Biochemist: The target is 4-carboxymuconolactone decarboxylase: MPPPKRDRWRETVDRDRRASSTLLRVTQGNSTDDRPTTRAERYEHGRAVFGAVNEAAPGAIAEALADVSPELEHQISAWAYGEMYARPHLEPRDRQLVTLGMLAALGGCEAQLDIHVGTALDVGLTPREIVEALLQSAVYCGFPRALNATAVAKEVFGRRGLLPVE

The starting minibinder is: MILTLDEALRRFEAILKPRGDDEILEVVRRFIRHMRDNGVKTVSWRQPDPDTRVAFGIAGNNWFFIELTTRN

Predicted structure:
Amino acid sequence: MPPPKRDRWRETVDRDRRASSTLLRVTQGNSTDDRPTTRAERYEHGRAVFGAVNEAAPGAIAEALADVSPELEHQISAWAYGEMYARPHLEPRDRQLVTLGMLAALGGCEAQLDIHVGTALDVGLTPREIVEALLQSAVYCGFPRALNATAVAKEVFGRRGLLPVE
Amino acid sequence: MILTLDEALRRFEAILKPRGDDEILEVVRRFIRHMRDNGVKTVSWRQPDPDTRVAFGIAGNNWFFIELTTRN
């Protein structure tokens, strides 16, 4: 007989023997009132969210940070993606527009801009829309930062065959 | 790595059958059937350390997590 449908499930099963052990945890929650709470749940949720918008970046960042700051990679995945970017009320494309403006204005974030221009394209922003966001940032961060950010976008567009911008 | 539910199940079976963990494997089968019934198509599959496998799936408002740790 199939089990009834559930909106929650938490089960831990173990088998402990003298020479070996097996531990299984299965968990179902929801994003309304049973969000991921353990460190592992938050991390794996964040990796799934991150991987949905950029398949290669999560693994590359994890590998790059594994021997120096695995905690930084954990927080990027679990918190930035799993808890902030996964929030409702802004579409993924709108969140990328906000991110692009902030990174441009900070300056010195060319590596992050490269990733986020790529992610912006992947979630459906056009090269024109990306250029407009970076152009608008100049109102608050000035020409040097807008020029630097635009140069990064041009590099990404070039690698993807998206020049000239229409 | 992204797997279908059937691919993930085959990986759990490959770990659990040789160990004689038949009762644990039955829980995995029931949970994966439950995930399918709730609309999960694929899972994020990871091995965070040599002893641990994880599968994480999302369908609508629901999230699903399988964590299997084996030690010798």
């Amino acid at each position: 007989m199939p089990p009834p449908k559930r909106d929650r499930w938490r089960e831990t099963v173990d088998r402990d023997r003298r020479a070996s052990s097996t531990l299984l945890r299965v968990t179902q929650g929801n994003s309304t009132d049973d969000r991921p709470t353990t460190r592992a749940e938050r991390y794996e949720h964040g990796r799934a969210v991150f991987g949905a918008v950029n398949e290669a970046a999560p693994g590359a960042i994890a590998e790059a940070l594994a021997d120096v700051s695995p905690e930084l990679e954990h927080q990027i995945s679990a918190w930035a993606y799993g808890e902030m970017y996964a929030r409702p009320h802004l579409e993924p494309r709108d969140r990328q527009l906000v991110t692009l403006g902030m990174l441009a204005a900070l300056g010195g974030c060319e590596a992050q801009l490269d990733i986020h221009v790529g992610t912006a394209l992947d979630v459906g922003l056009t090269p024109r829309e990306i250029v407009e966001a970076l152009l608008q940032s100049a109102v608050y961060c000035g020409f040097p930062r807008a020029l630097n950010a635009t140069a990064v976008a041009k590099e990404v567009f070039g690698r993807r065959g998206l020049l000239p911008v229409e | 790595m992204i797997l279908t539910l059937d691919e993930a199940l085959r990986r759990f079976e490959a770990i659990l059958k040789p160990r004689g963990d038949d009762e644990i494997l039955e829980v995995v089968r029931r949970f994966i059937r439950h995930m399918r019934d709730n609309g999960v198509k694929t899972v994020s599959w990871r091995q965070p350390d040599p002893d641990t496998r994880v599968a994480f799936g999302i369908a609508g408002n629901n999230w699903f997590f399988i964590e299997l740790t084996t030690r010798n």

Structural biologist: All the structures and binding effects we discuss are computed, not measured.

Biochemist: What does F31L/R46P/W63Q do to the binder?

Structural biologist: Predicted affinity decreases sharply, and no reliable pose emerges. Binder F31 originally covers target W9 and V26–Q28, R46 forms a salt bridge with target E44, and W63 lies across target residues including G29 and P36. Shrinking both aromatics and putting proline in a strand could each hurt.

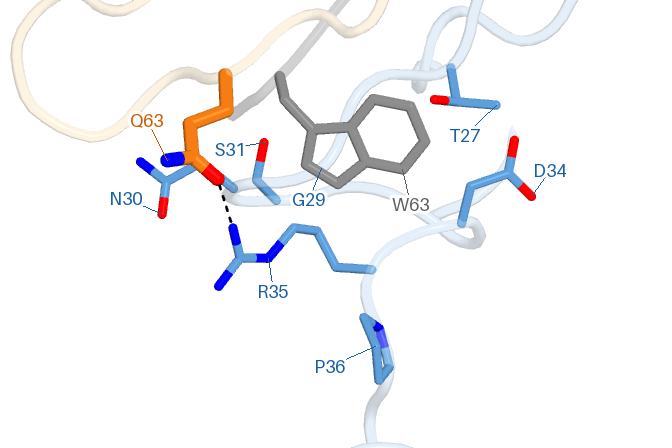
W63Q near target G29, R35 and P36, with the old side chain gray, the new one orange and target residues blue. The close-ups each come from a single predicted structure, whose polar contacts are dashed; the text counts only contacts that most of the models share.

Biochemist: And D21N/N61G/E67D?

Structural biologist: The predicted effect is strongly negative, with placement uncertain. The mutations remove the charge that binder D21 pairs with target R15, and the N61 side chain that hydrogen-bonds to target S31 and T32. They also shorten E67, whose backbone pairs with target R25. Their effects can't be separated.

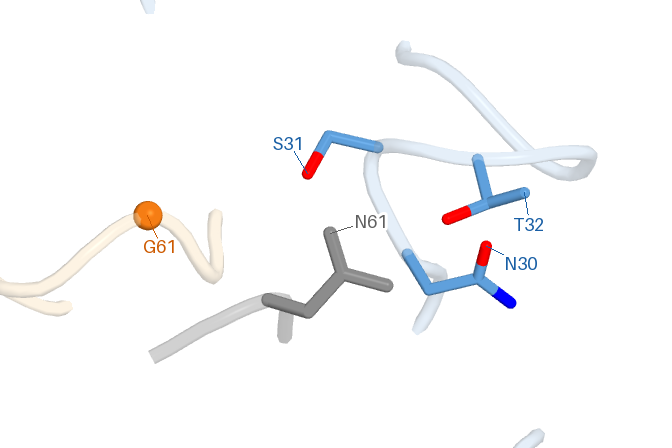
N61G overlaid on the earlier pose, beside target N30, S31 and T32.

Biochemist: How about R19L/N61D/E67F?

Structural biologist: That is predicted to be harmful. Leucine cannot make binder R19's hydrogen bonds to target S21 and T22, and D61 retains only its backbone bond to target S31. F67 still pairs with target R25. Lost polar contacts may explain the decline.

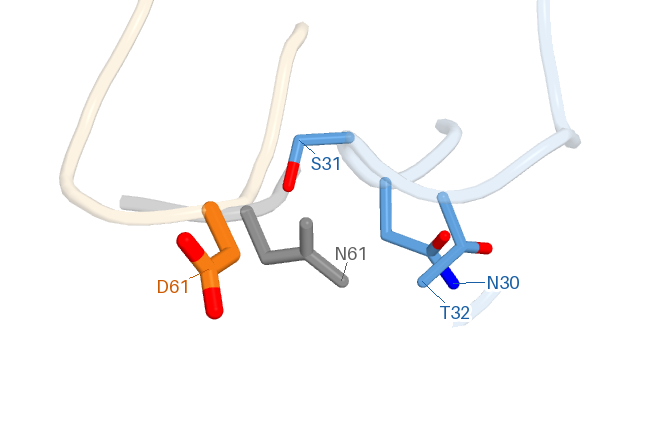
N61D beside target N30, S31 and T32.

Biochemist: What about F65N alone?

Structural biologist: Predicted affinity decreases greatly. The backbone bond to target T27 survives, but packing against target A40, E41 and E44 disappears. Even charged helix residues offer nonpolar carbons, which a small polar side chain probably covers poorly.

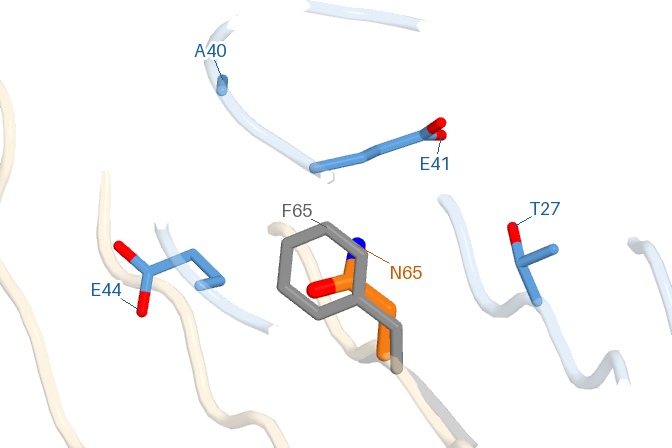
F65N with target T27, A40, E41 and E44.

Biochemist: And R46S?

Structural biologist: It is predicted to be very harmful. Arginine, on the binder's second strand, packs against target E44 and R47 and forms the salt bridge to E44. Serine manages just a hydrogen bond to E44. Reach and charge apparently outweigh any repulsion from R47.

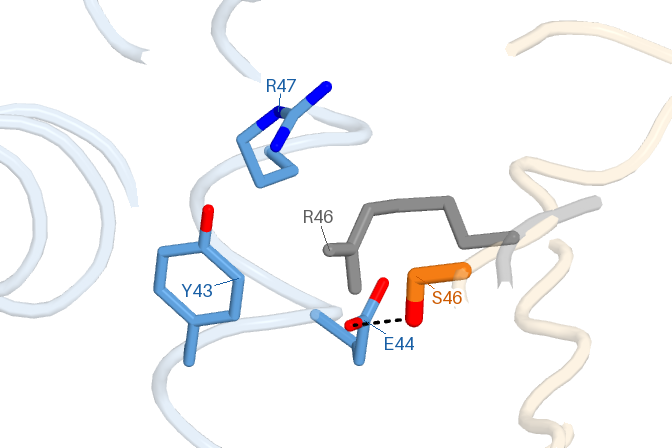
R46S with target Y43, E44 and R47.

Biochemist: What happens with L16F, in the binder's first helix?

Structural biologist: Predicted affinity increases, making this the running best. Both leucine and phenylalanine only graze target T22, so the contacts don't explain the gain. Better packing within the binder is one possibility.

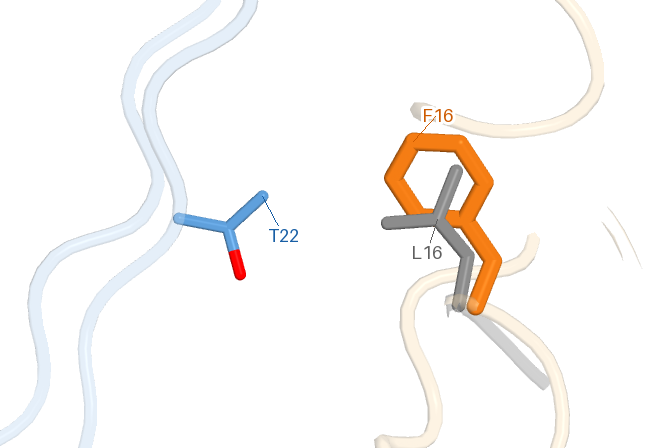
L16F near target T22.

Biochemist: With F16 carried forward, what does F64H do?

Structural biologist: The predicted effect is negative. Either ring rests on target Q28 from the binder's fourth strand. With the same partner retained, I can only infer that histidine's smaller, more polar ring suits the spot less well.

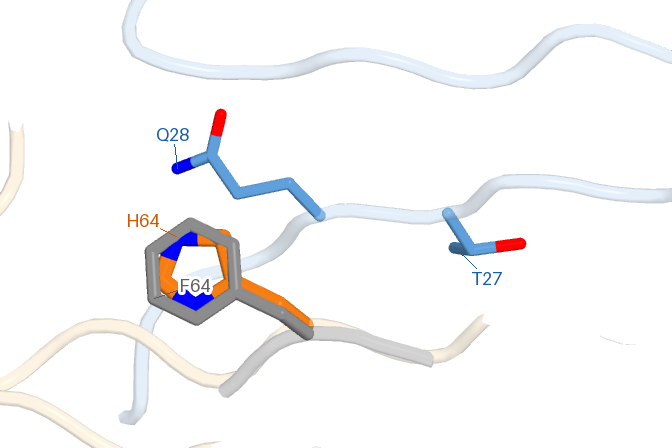
F64H beside target T27 and Q28.

Biochemist: And F16A/S44L/V54L?

Structural biologist: Predicted affinity decreases steeply. Binder position 44 shifts from target A48 to R47, while 54 stays on target E44, and binder I58 loses target H45. Alanine also removes the newly added ring at 16, so either crowding or poorer internal packing could contribute.

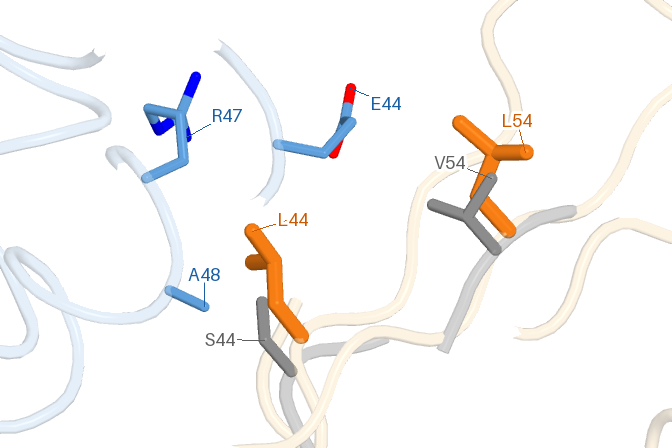
S44L/V54L with target E44, R47 and A48.

Biochemist: How does F64T/L68V/R71K fare?

Structural biologist: It is predicted to be highly harmful. Binder T64 still meets target Q28, and K71 keeps the backbone bond to target S21. But valine at 68 merely brushes target L24, where leucine packs properly. A thinner hydrophobic contact is a plausible contributor.

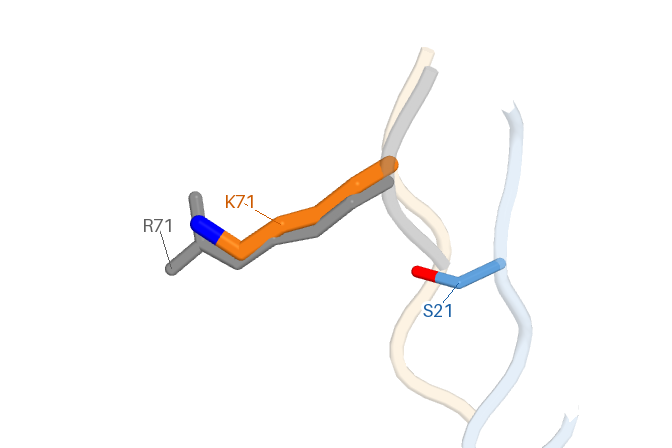
R71K beside target S21, with the old binder overlaid on the new pose.

Biochemist: What about R19A/F31H/L68N?

Structural biologist: The predicted effect is severely negative, leaving no trustworthy pose. Alanine cannot supply binder R19's hydrogen bonds to target S21 and T22. The other mutations put polar groups where the running best covers target W9, V26 and L24, which probably disfavors their burial.

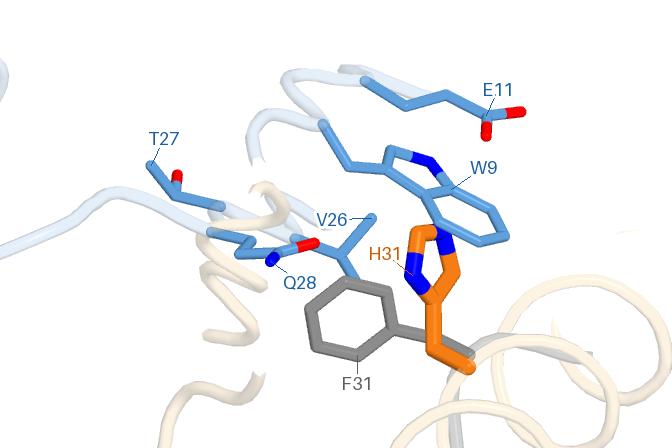
F31H overlaid on the earlier pose, near target W9, V26 and Q28.

Biochemist: And R46S, now alongside F16?

Structural biologist: Predicted affinity again decreases sharply. A hydrogen bond to target E44 replaces the salt bridge and the packing on E44 and R47. The arginine seems important in both backgrounds.

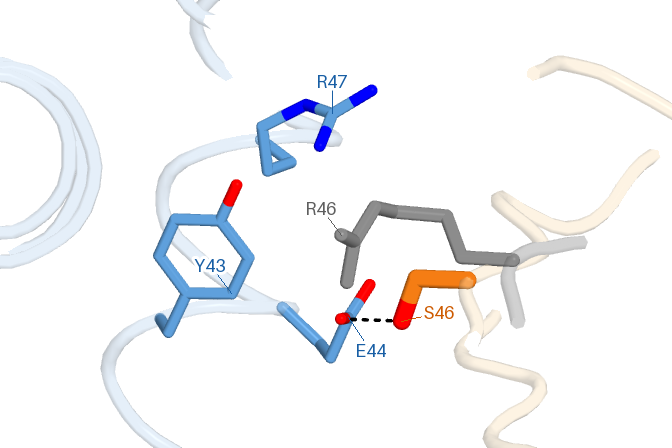
R46S near target Y43, E44 and R47.

Biochemist: What does F56W/F65Q/E67Q give?

Structural biologist: A large negative predicted effect. Binder W56 still contacts target E44 and H45, trading A48 for P36, and Q67 keeps its backbone pairing. Q65 adds a hydrogen bond to target T27 but abandons the helix packing. That resembles F65N, though this candidate doesn't isolate it.

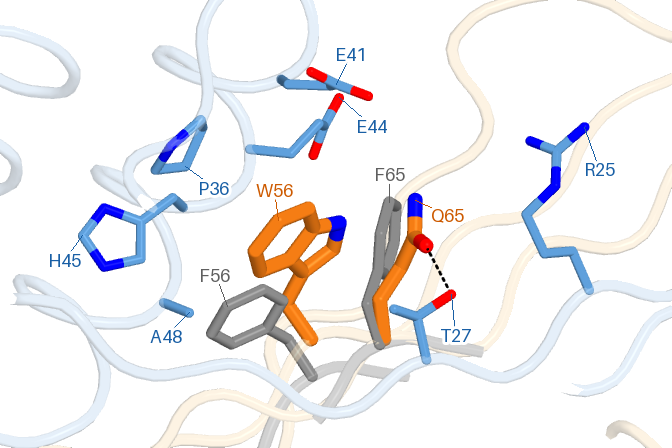
F56W/F65Q with target T27, P36, E41, E44 and H45.

Biochemist: And N38L/F56L/E67S?

Structural biologist: That is predicted to be very harmful, and the binder has no dependable placement. In the running best, N38 only skims target R6, F56 covers target E44, H45 and A48, and E67 pairs with target R25. Without a pose, the cause stays open.

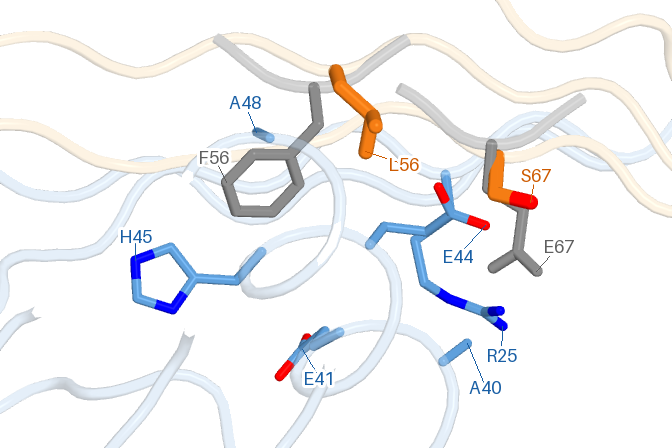
F56L/E67S overlaid on the earlier pose, near target R25, E44, H45 and A48.

Biochemist: What about V54Q, on the binder's third strand?

Structural biologist: Predicted affinity decreases substantially. Valine packs on target E44, whereas glutamine makes only glancing contact with it and A40. Valine's compact, branched shape probably suits both the strand and this tight spot.

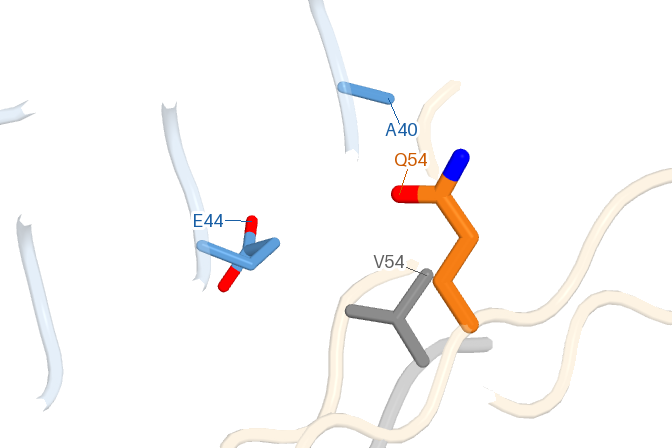
V54Q near target A40 and E44.

Biochemist: And E67I?

Structural biologist: The predicted effect is strongly negative, although isoleucine keeps the backbone bond to target R25 and adds packing on target E41. Elsewhere, binder D21 and V27 lose packing on target T22 and V13. Glutamate might complement R25's charge, but no salt bridge appears, so the reason is unclear.

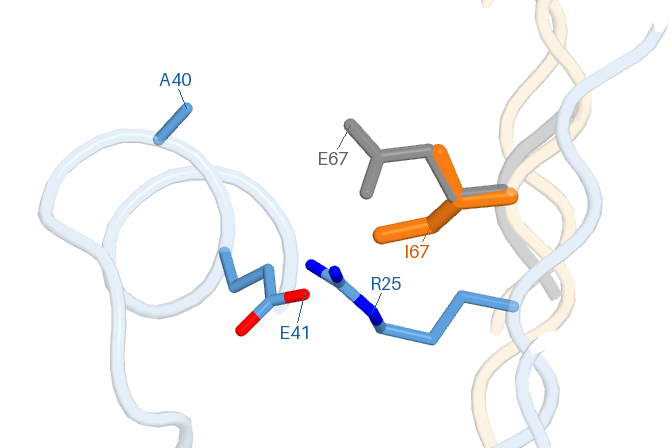
E67I with target R25, A40 and E41.

Biochemist: What does D37H do?

Structural biologist: It is predicted to be harmless, with no clear gain, so it isn't kept. Aspartate, in the binder's second helix, has no lasting target contact, and histidine just grazes target K5. The position looks peripheral.

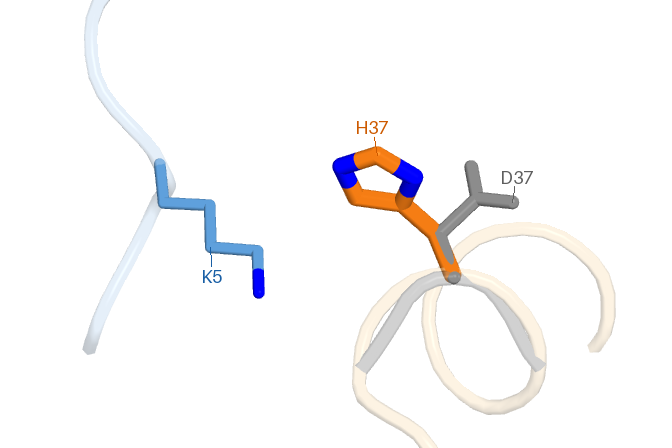
D37H near target K5.

Biochemist: And V27H/R30K/N72Q?

Structural biologist: Predicted affinity is about unchanged, and the running best stays. Binder H27 keeps target V13, loses L24 and hydrogen-bonds to E11. K30 still packs on target W9 but lacks arginine's salt bridge to E11, while position 72 remains marginal. Gains and losses may cancel.

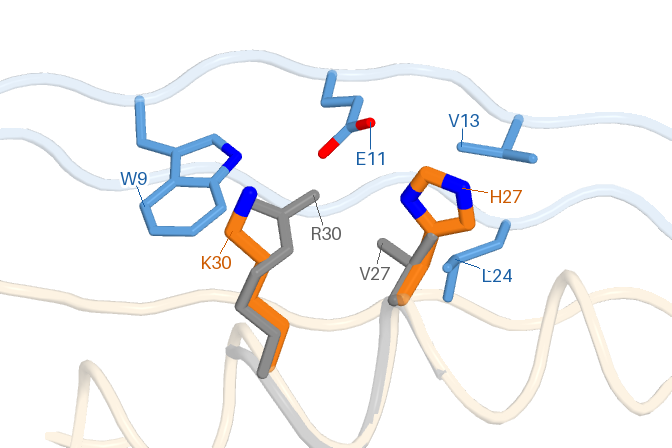
V27H/R30K with target W9, E11, V13 and L24.

Biochemist: How about W63I/F65W/I66D?

Structural biologist: Predicted affinity decreases drastically, without a credible pose. All three sit on the binder strand that pairs with the target. Losing W63's broad ring, enlarging 65 against the target helix, or placing charge where I66 meets target V26 could each be responsible.

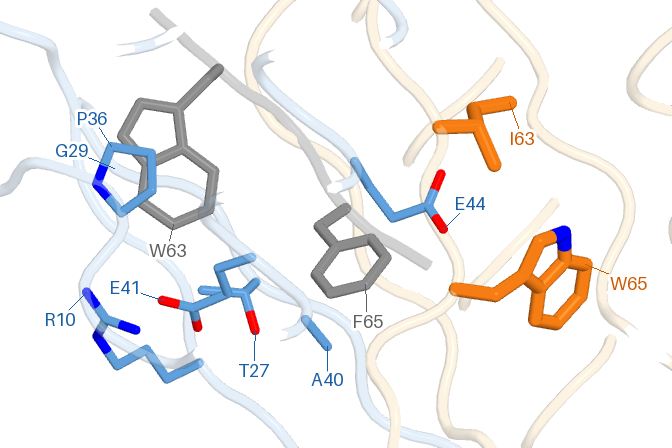
W63I/F65W overlaid on the earlier pose, near target T27, G29, P36 and E41.

Biochemist: And D21P/F56A/F65L?

Structural biologist: This is predicted to be helpful and becomes the running best. Binder L65 keeps the backbone bond to target T27 and packing on E41 and E44, while A56 retains only E44. P21 loses its target contacts, but binder D22 takes over the salt bridge to R15. Binder R19's hydrogen bonds go, and I2 gains target G51. Smaller nonpolar side chains may let the sheet settle against the helix, but no single mutation can be credited.

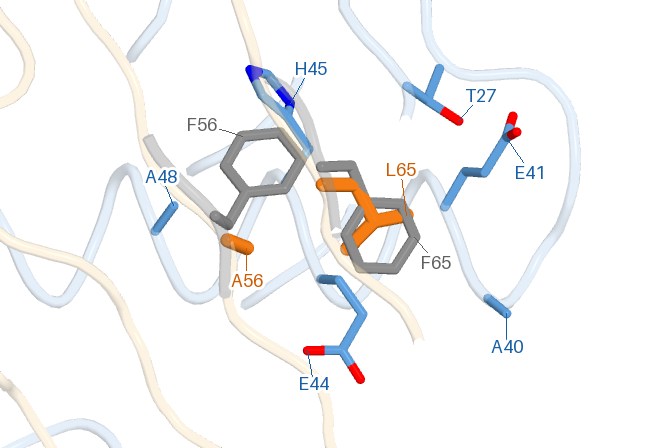
F65L/F56A with target T27, E41, E44, H45 and A48.

Biochemist: Which design is best overall?

Structural biologist: The one carrying L16F/D21P/F56A/F65L, with a confidently modelled interface and higher predicted affinity than the start: MILTLDEALRRFEAIFKPRGPDEILEVVRRFIRHMRDNGVKTVSWRQPDPDTRVAAGIAGNNWFLIELTTRN

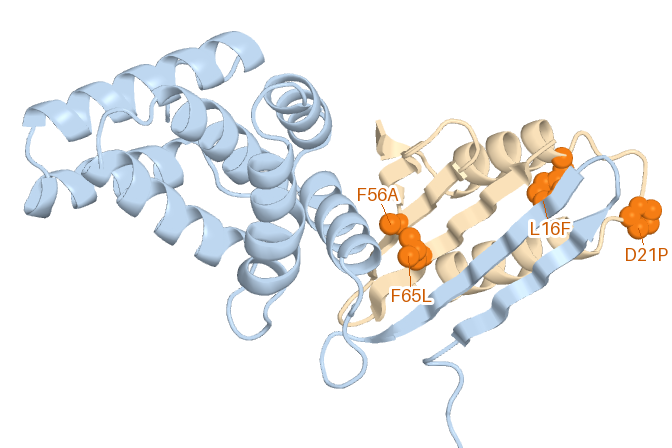
The final complex, with the target pale blue, the binder pale orange and side chains that differ from the start as orange spheres.

Biochemist: So what does this target want from a binder?

Structural biologist: The predictions favor a strand, binder residues 61–71, that pairs backbone to backbone with target S21–S31. Against the target helix, they favor arginine at binder 46 for E44, valine at 54, and a nonpolar residue at 65. Leucine at 65 works together with alanine at 56 and proline at 21. They also favor phenylalanine at 16 and 64 and glutamate at 67, for less obvious reasons.

Binder W63 and F31 provide broad aromatic cover, while I24, V28, I66 and L68 shield target L24 and V26, and an acidic residue meets target R15. Support for those comes from contacts and combined mutations only. Binder 37 appears tolerant, as do 27, 30 and 72 when changed together. The predictions argue against shortening R46 to serine, replacing E67 with isoleucine, or putting polar side chains at 54, 64 or 65, even when a new hydrogen bond is on offer.